# A minibinder against a Prevotella leucine-rich repeat protein

The binder covers a surface made mostly of loops on a leucine-rich repeat protein from Prevotella sp., together with one face of a helix near the target's N-terminus. It is a 93-residue minibinder that meets this surface chiefly through its helices 1 and 3. All structures and binding effects here come from computation, not from experiment.

Target sequence: MNTSLTEEEKQIILQAESNRVSGGIYSEDGHRLLKVLGHQEHFEVKYGVTTICDGALGYHAYLRDVVLPTSVVNVGKCAFVHCPQLYKVEMQGVKYIGDMSFALCKSLTESSCQRLWKQSTTVPLLAADKYSKSH

Starting binder: MKKKKYSSPQIKVFDLLDEQLDVLNSDLSLEEKKKQLNEINKKLRKAAKEVGVEIPEDFSFENSDSELDYYFIKQDISYQILKKILKEEEEEQ

Folding the sequences together gives this model.
Amino acid sequence: MNTSLTEEEKQIILQAESNRVSGGIYSEDGHRLLKVLGHQEHFEVKYGVTTICDGALGYHAYLRDVVLPTSVVNVGKCAFVHCPQLYKVEMQGVKYIGDMSFALCKSLTESSCQRLWKQSTTVPLLAADKYSKSH
Amino acid sequence: MKKKKYSSPQIKVFDLLDEQLDVLNSDLSLEEKKKQLNEINKKLRKAAKEVGVEIPEDFSFENSDSELDYYFIKQDISYQILKKILKEEEEEQ
């Protein structure tokens, strides 16, 4: 299972950015979500995607909810890192979640991420509830 | 699930990471984003040292003129910090 971007995939993202594309940037075969560009509040990953690449949905200040089709099995490292308004992710088919995927997602609650608990010993919500309420 | 209380230095780091995120997602020009990201990065390097993280000097917004590169740089900086903080939480268990 490889969630890291290849050099070719980085060039696909760069080309999309230079053309001012907004939305999901996918690999040529359609199985990998490489990056989401723009300031979406809601995002639905294209059907047929199996892998959310490292960092693909990270650092989206306005993202509130994401729907992953059941074909998505792998979620990469930092895939949703620092999405502070993200309160719901539908990930029914996901089996593997990379390091720090949901770090600093302070709006995710135990109930909104129930599938993460059931699947794994992964520490899912490092800073979700923990840091925003401490002094 | 147990609620983890973060130290004052850790909270300062999280607040600075939030500031960087807000600049990245703002309507500011790329030139102004670059300026503000680098100013926040100076504060973040100082605060990160207090939690035991030395951010590599080349993790900097100075040599990039691309918003996509800013996101990758932010990811690299954030990963260095969060990896350390998460490791400390594991050791406390």
């Amino acid at each position: 299972m490889n969630t890291s971007l290849t050099e070719e995939e980085k060039q696909i993202i760069l080309q999309a950015e230079s053309n001012r594309v907004s939305g999901g940037i996918y690999s040529e075969d359609g199985h990998r979500l490489l990056k989401v560009l723009g300031h979406q509040e809601h995002f639905e990953v294209k059907y047929g995607v199996t892998t959310i690449c490292d960092g693909a949905l990270g650092y989206h200040a306005y993202l509130r909810d994401v729907v992953l089709p059941t074909s998505v099995v792998n979620v990469g490292k930092c895939a949703f890192v620092h999405c502070p308004q993200l309160y719901k992710v539908e990930m029914q088919g996901v089996k593997y979640i990379g390091d720090m995927s949901f770090a600093l997602c302070k709006s995710l609650t135990e109930s909104s991420c129930q599938r993460l608990w059931k699947q794994s010993t992964t520490v899912p919500l490092l800073a979700a509830d923990k840091y925003s309420k401490s002094h | 699930m147990k609620k983890k209380k973060y130290s004052s230095p850790q909270i300062k780091v999280f607040d600075l990471l939030d500031e960087q995120l807000d600049v990245l997602n703002s309507d500011l020009s790329l030139e102004e984003k670059k300026k503000q990201l680098n100013e926040i990065n100076k504060k973040l390097r100082k605060a990160a040292k207090e939690v035991g993280v030395e951010i590599p000097e080349d993790f900097s917004f100075e040599n990039s003129d691309s918003e996509l590169d800013y996101y990758f740089i932010k990811q690299d900086i954030s990963y260095q910090i969060l990896k350390k903080i998460l490791k400390e939480e594991e050791e406390e268990q």

Each mutant is built from the reference, meaning the best design so far, and compared with it. Substitutions are always in the binder.

## 1. M1->N, D18->N, N25->Y

The thing to know about this trio is that it greatly weakens the predicted interaction. No reliable pose emerges, and the start remains the reference. Binder M1 makes no lasting contact, but on helix 1, D18 hydrogen-bonds to target H82 and Y131, and N25 to target H39 and the backbone of Y59 and A61. Tyrosine may be too bulky for that polar niche, though its effect is not isolated.

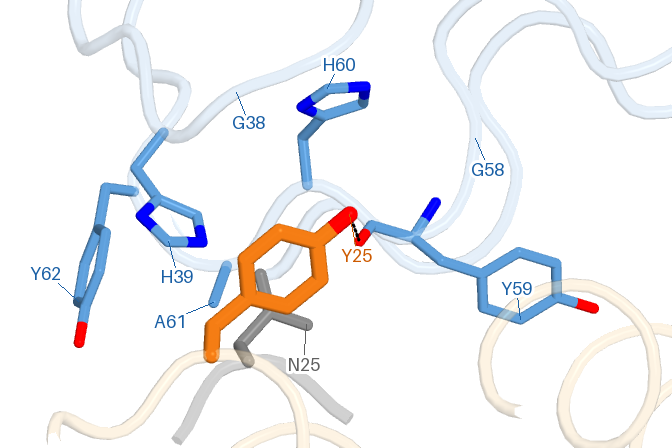
N25->Y near target H39, Y59 and A61, with the old side chain gray, the new one orange and target residues blue. Throughout, dashed lines are the polar contacts of just the one model drawn; the discussion ignores those that don't recur across predictions.

## 2. L82->F

Predicted binding with L82->F worsens, so it is dropped. On helix 3, leucine rests against target L104, while phenylalanine also reaches M100 and A103. However, binder L68, S78 and Y79 lose packing against target E17, Y59 and C78, respectively. The ring may disturb how the rest of the helix sits.

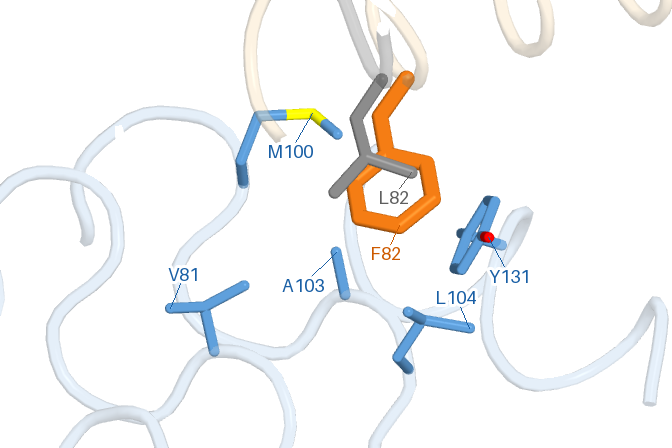
L82->F beside target M100, A103 and L104.

## 3. F14->V

F14->V leaves the binder's modelled hold about as it was, and the reference keeps F14. This helix 1 ring lies against target L104 and Y131, whereas valine reaches only L104. The Y131 contact appears dispensable here.

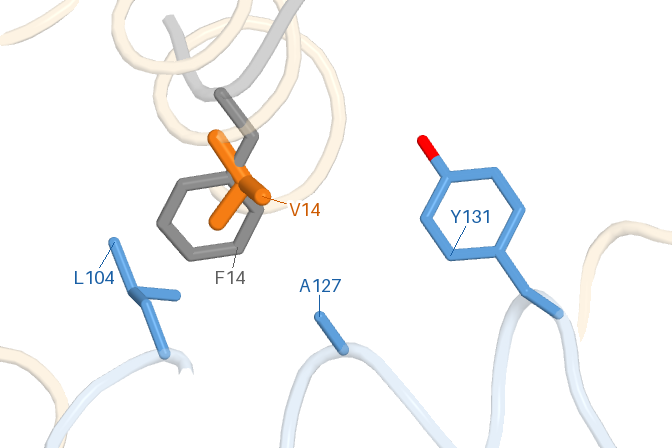
F14->V with target L104, A127 and Y131.

## 4. F72->W

With F72->W, computed binding improves, and the mutant becomes the reference. Phenylalanine on helix 3 sits against target L5, while tryptophan only grazes L5, K10 and I13. The broader ring may cover this largely nonpolar patch better, but such light contacts do not fully explain the gain.

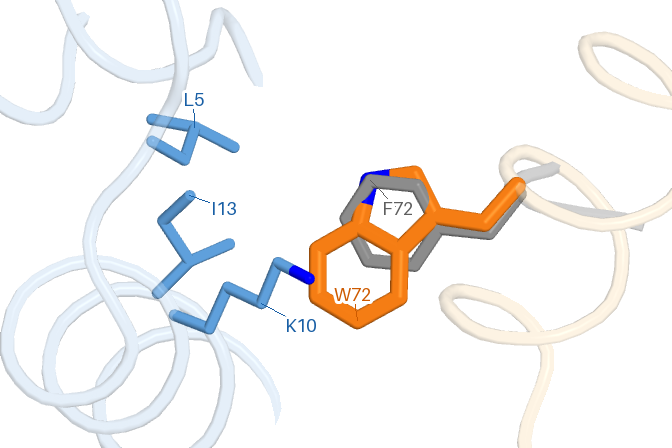
F72->W facing target L5, K10 and I13.

## 5. L17->P, Y71->F, K83->N

These substitutions sharply weaken the predicted interaction and are discarded. The mutant cannot be placed with confidence. In the reference, binder L17 brushes target H82 and L104, Y71 lies against target Y59, and K83 brushes target M100. Proline lacks the backbone NH that a helix needs, so damage to helix 1 is a plausible, unproven cause.

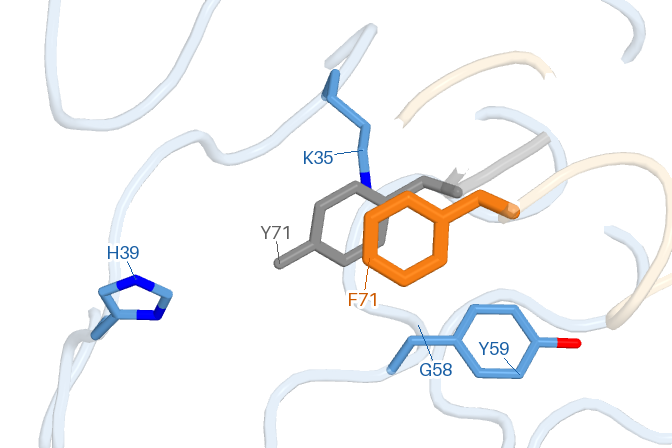
Y71->F overlaid on the reference pose, near target K35 and Y59.

## 6. N25->S, L68->H, K74->R

Expected binding with this set worsens greatly. No dependable pose is found, and the reference stands. Serine is shorter than the asparagine that bonds to the target's loop backbone. Histidine brings a polar ring to where binder L68 meets target I13, L14 and E17, and arginine replaces a lysine lying on target Y59. Any of these could contribute.

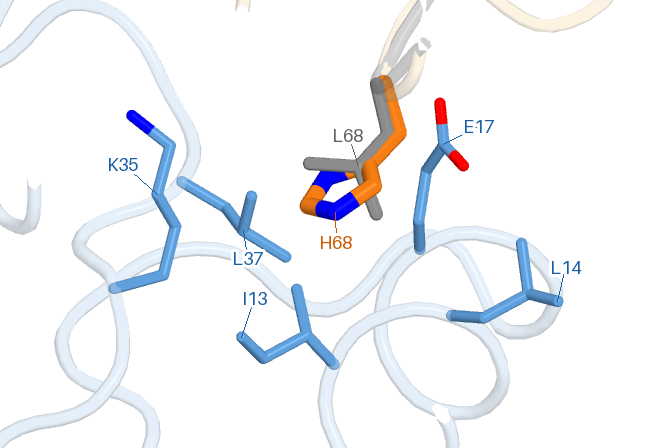
L68->H overlaid on the reference pose, near target I13, L14 and E17.

## 7. S78->Q

S78->Q leaves the predicted hold roughly unchanged and is not adopted. Serine on helix 3 touches target Y59, while the longer glutamine hydrogen-bonds to target H82 and meets L104. Among other changes, binder D18 loses its bond to target Y131, so gains and losses may cancel.

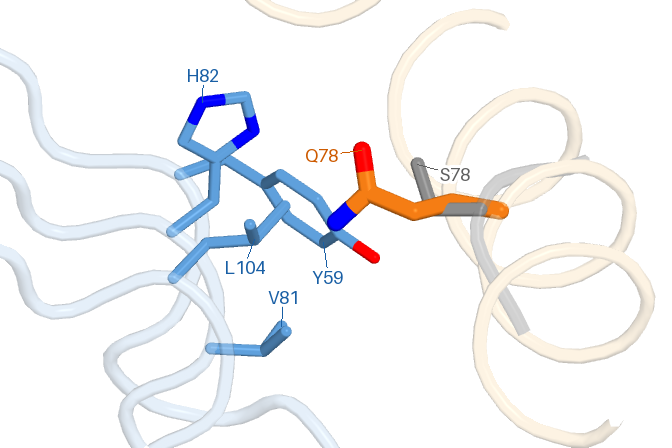
S78->Q among target Y59, H82 and L104.

## 8. F14->T, L21->V, S66->A

For this combination, modelled binding is far worse. It yields no trustworthy pose and is set aside. Binder L21 on helix 1 nestles among target Y59, A61, H82 and P84, and the shorter valine may underfill that site. Threonine also removes the F14 ring, although valine was tolerated there, while loop residue S66 only skims target E17. The effects cannot be separated.

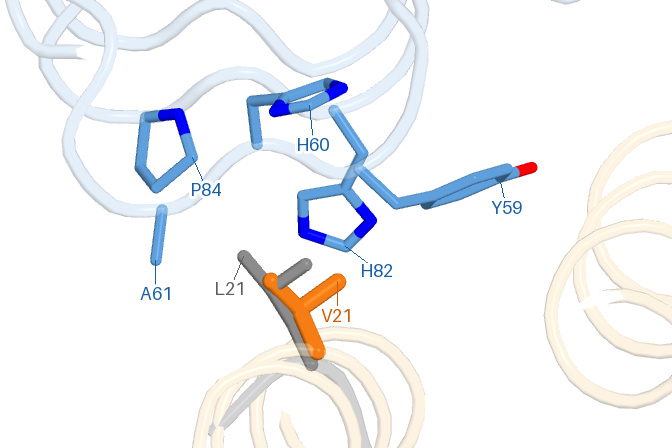
L21->V among target Y59, A61, H82 and P84.

## 9. K74->T

The thing to know about K74->T is that it strengthens the predicted interaction, making this the reference. Both side chains lie against target Y59 from helix 3. With threonine, binder L24 also reaches Y59, and binder Q75 and Y79 gain packing on target C78 and D99, though binder S78 stops packing on Y59. The shorter side chain may let both helices settle around the tyrosine.

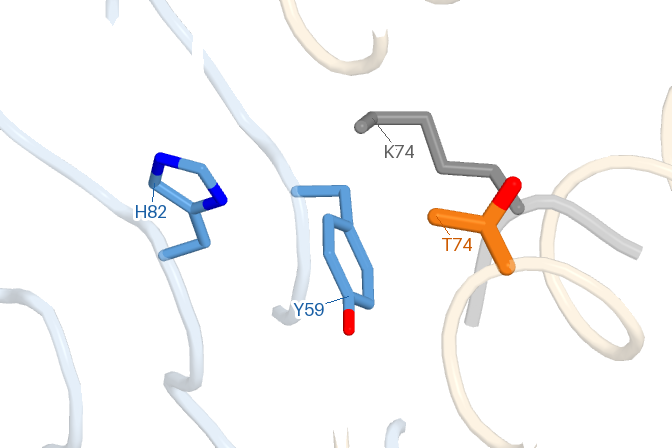
K74->T beside target Y59 and H82.

## 10. L17->V, L24->A, Q75->F

Computed binding with these three worsens greatly, and none is kept. Binder V17 packs against target H82, but A24 no longer reaches target Y59, and F75 keeps Y59 while losing target C78. The pose moves, and binder Y71 and T74 leave Y59 as binder Q20 engages it. Disrupted packing around this tyrosine is a likely cause.

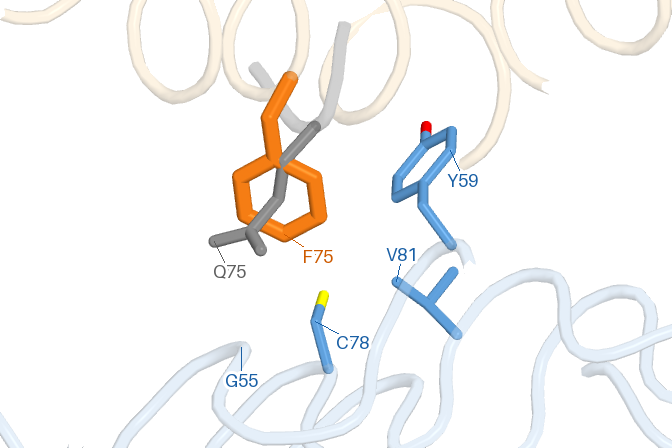
Q75->F near target Y59, C78 and V81.

## 11. S78->Q

S78->Q, now alongside T74, leaves the predicted hold looser, so the reference is unchanged. Here serine hydrogen-bonds to target Y59. Glutamine trades that bond for packing on Y59 and a bond to target H82. The same substitution was neutral when serine had no such bond to lose, which may explain the difference.

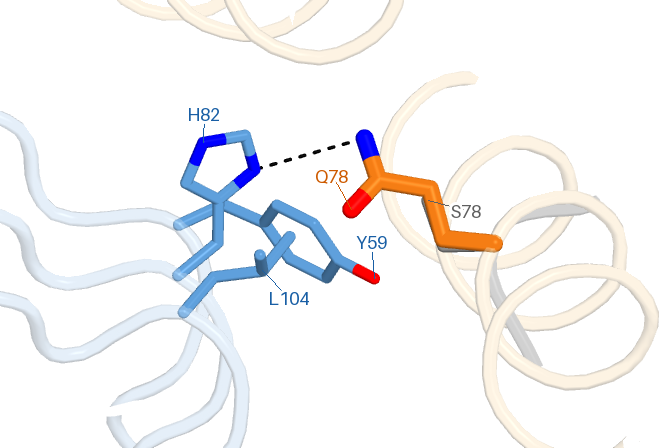
S78->Q with target Y59, H82 and L104.

## 12. F14->L, Y71->R, T74->K

With this set, expected binding falls steeply, and the mutant is dropped. Binder L14 just grazes target L104, and R71 swaps packing on target Y59 for a bond to its backbone. Lysine at 74 still touches Y59 but undoes the earlier favorable substitution, and binder L24 loses Y59. Arginine may also be poorly suited to the neighborhood of positively charged target K35.

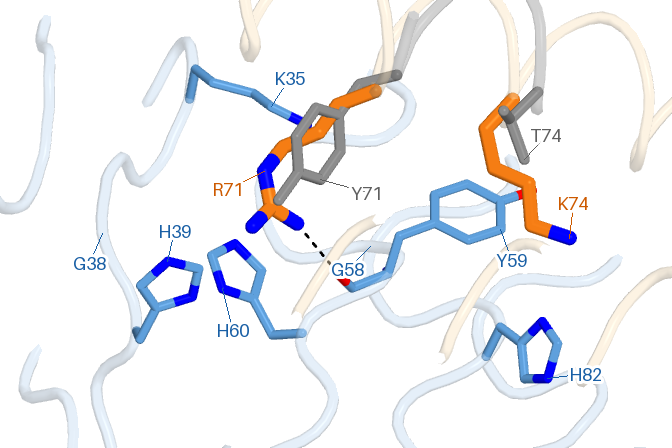
Y71->R and T74->K near target K35, H39 and Y59.

## 13. Y71->E, Q75->M, S78->Q

Together these helix 3 substitutions strengthen the modelled interaction, and all enter the reference. Binder E71 still packs on target Y59 and adds a salt bridge to target K35. Nonpolar M75 keeps glutamine's contacts with target Y59 and C78. In a shifted pose, binder Q78 hydrogen-bonds to both target Y59 and H82. Glutamine gave no gain on its own, so any benefit from it probably depends on its neighbors.

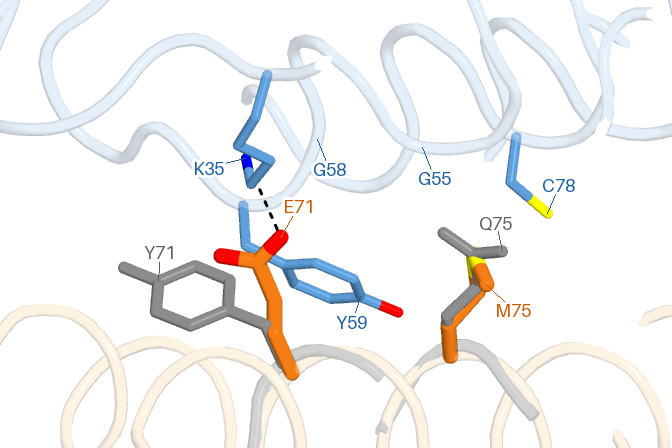
Y71->E and Q75->M with target K35, Y59 and C78.

## 14. D18->L, N25->D, Q78->L

Predicted binding with this trio worsens, and the reference stays. Binder L18 and L78 cannot make their predecessors' hydrogen bonds to target H82, and instead touch target Y131 and V81. Binder D25 bonds to H82 but gives up the target's H39, Y59 and A61. The pose changes, and binder L21 loses target A61 and P84. The polar network may help position helix 1.

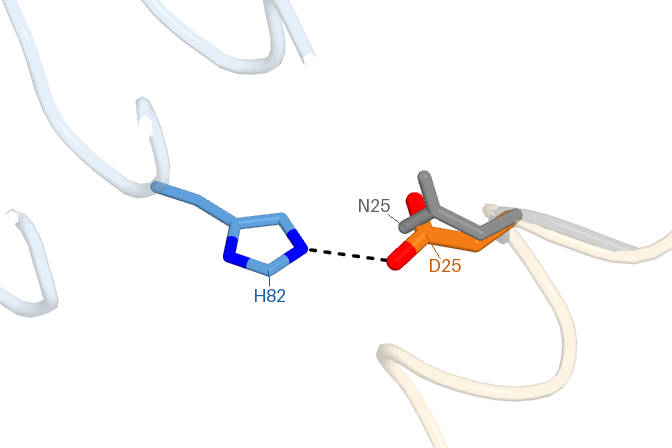
N25->D beside target H82, with the earlier binder overlaid on the mutant's pose.

## 15. E89->L

E89->L leaves the computed hold much as it was and is not carried forward. Neither side chain, far along helix 3, makes a lasting target contact. The pose shifts and some distant contacts change, with no apparent net effect.

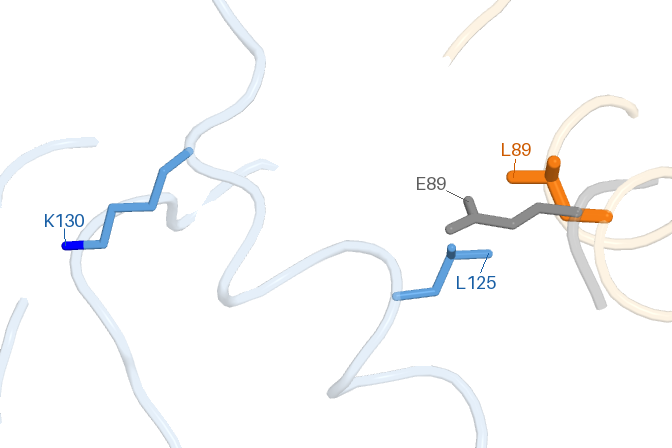
E89->L with target L125 and K130.

## 16. K4->Y, S66->I, L86->M

For these substitutions, predicted binding is far worse. No credible pose results, and they are discarded. In the reference, binder K4 has no stable contact, S66 skims target L14 and E17, and L86 skims target A127. Such marginal contacts do not explain the loss.

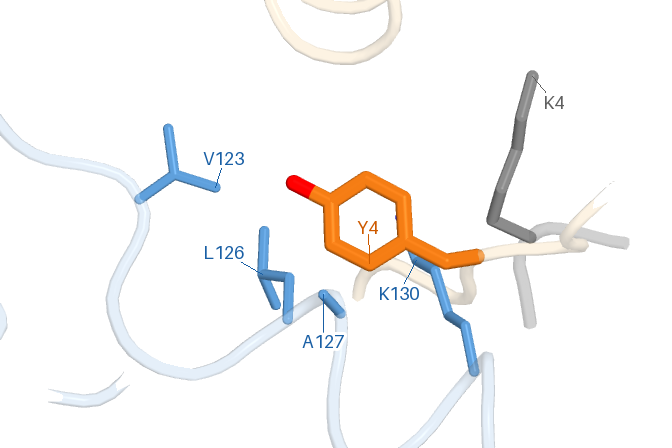
K4->Y overlaid on the reference pose, near target L126, A127 and K130.

## 17. E67->D

The thing to know about E67->D is that it leaves the predicted interaction essentially alone, and the reference keeps E67. At the start of helix 3, glutamate lies against target E17, and aspartate holds the same negative charge close to it. Side-chain length seems to matter little between these acids.

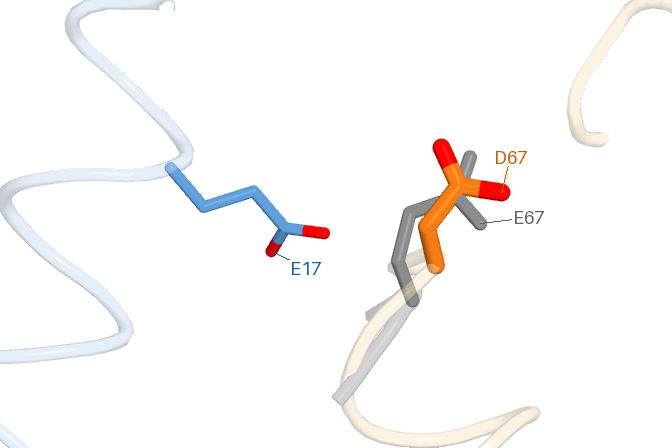
E67->D next to target E17.

## 18. L68->V, D76->K, L86->E

Modelled binding with these helix 3 substitutions improves, and the mutant becomes the reference. Binder V68 retains target I13 and L14 and the backbone bond to target E17, while trading K35 for packing on E17. Position 76 has no lasting contact before or after. Binder E86 meets target M100, though it sits near the like charge of target D99. As the pose shifts, binder D15 forms a salt bridge with target K130 and binder S66 bonds to E17. These gains may outweigh the repulsion, but no single substitution can be credited.

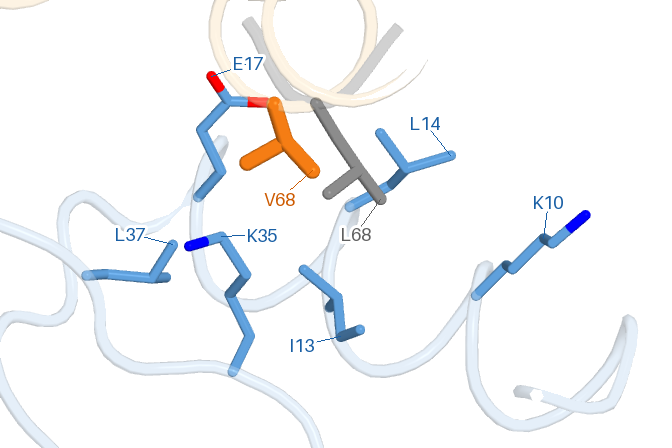
L68->V against target I13, L14 and E17.

## 19. M75->F

M75->F leaves the expected hold looser and is not kept. Phenylalanine retains methionine's contacts with target Y59 and C78 and adds K77. However, the salt bridge from binder D15 to target K130 disappears, as does binder K83's packing on target D99. The rigid ring may fit less easily than flexible methionine.

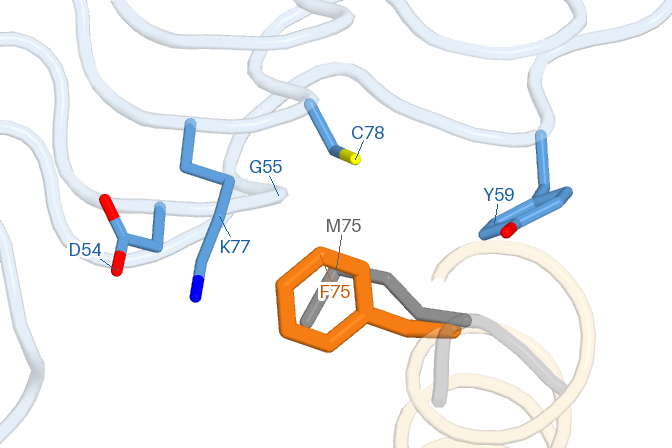
M75->F beside target Y59, K77 and C78.

## The final design and what the target favors

The best design is mutant 18, carrying L68->V, Y71->E, F72->W, K74->T, Q75->M, D76->K, S78->Q and L86->E. It is predicted to bind far better than the start, with a confidently modelled interface.

Final binder: MKKKKYSSPQIKVFDLLDEQLDVLNSDLSLEEKKKQLNEINKKLRKAAKEVGVEIPEDFSFENSDSEVDYEWITMKIQYQILKKIEKEEEEEQ

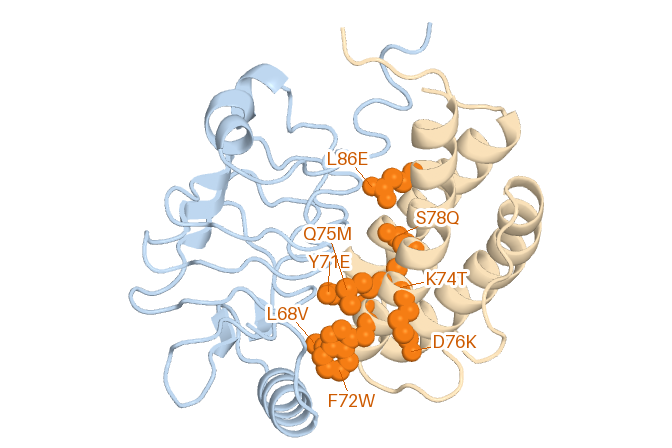
The whole final complex, with the target pale blue, the binder pale orange and side chains that differ from the start as orange spheres.

The predictions favor a close fit around target Y59, provided by leucines at binder 21 and 24, compact threonine at 74 and flexible methionine at 75. Against the target's N-terminal helix, they favor tryptophan at binder 72 and an aliphatic side chain at 68. Binder F14 and L82 cover target L104, although valine serves about as well at 14.

Polar partners complete the modelled interface. Binder N25 bonds to the target's loop backbone, and binder D18 and Q78 bond to target H82, with Q78 favored only in combination with E71 and M75. Acids at binder 71, 15 and 18 pair with target K35 and K130, while binder Y79 and K83 engage target D99.

The predictions argue against phenylalanine at binder 75 or 82, where extra local contacts come with losses elsewhere, and against lysine at 74. On the weaker evidence of combined substitutions, they also discourage replacing N25, shortening L21 or L24, and putting proline in helix 1.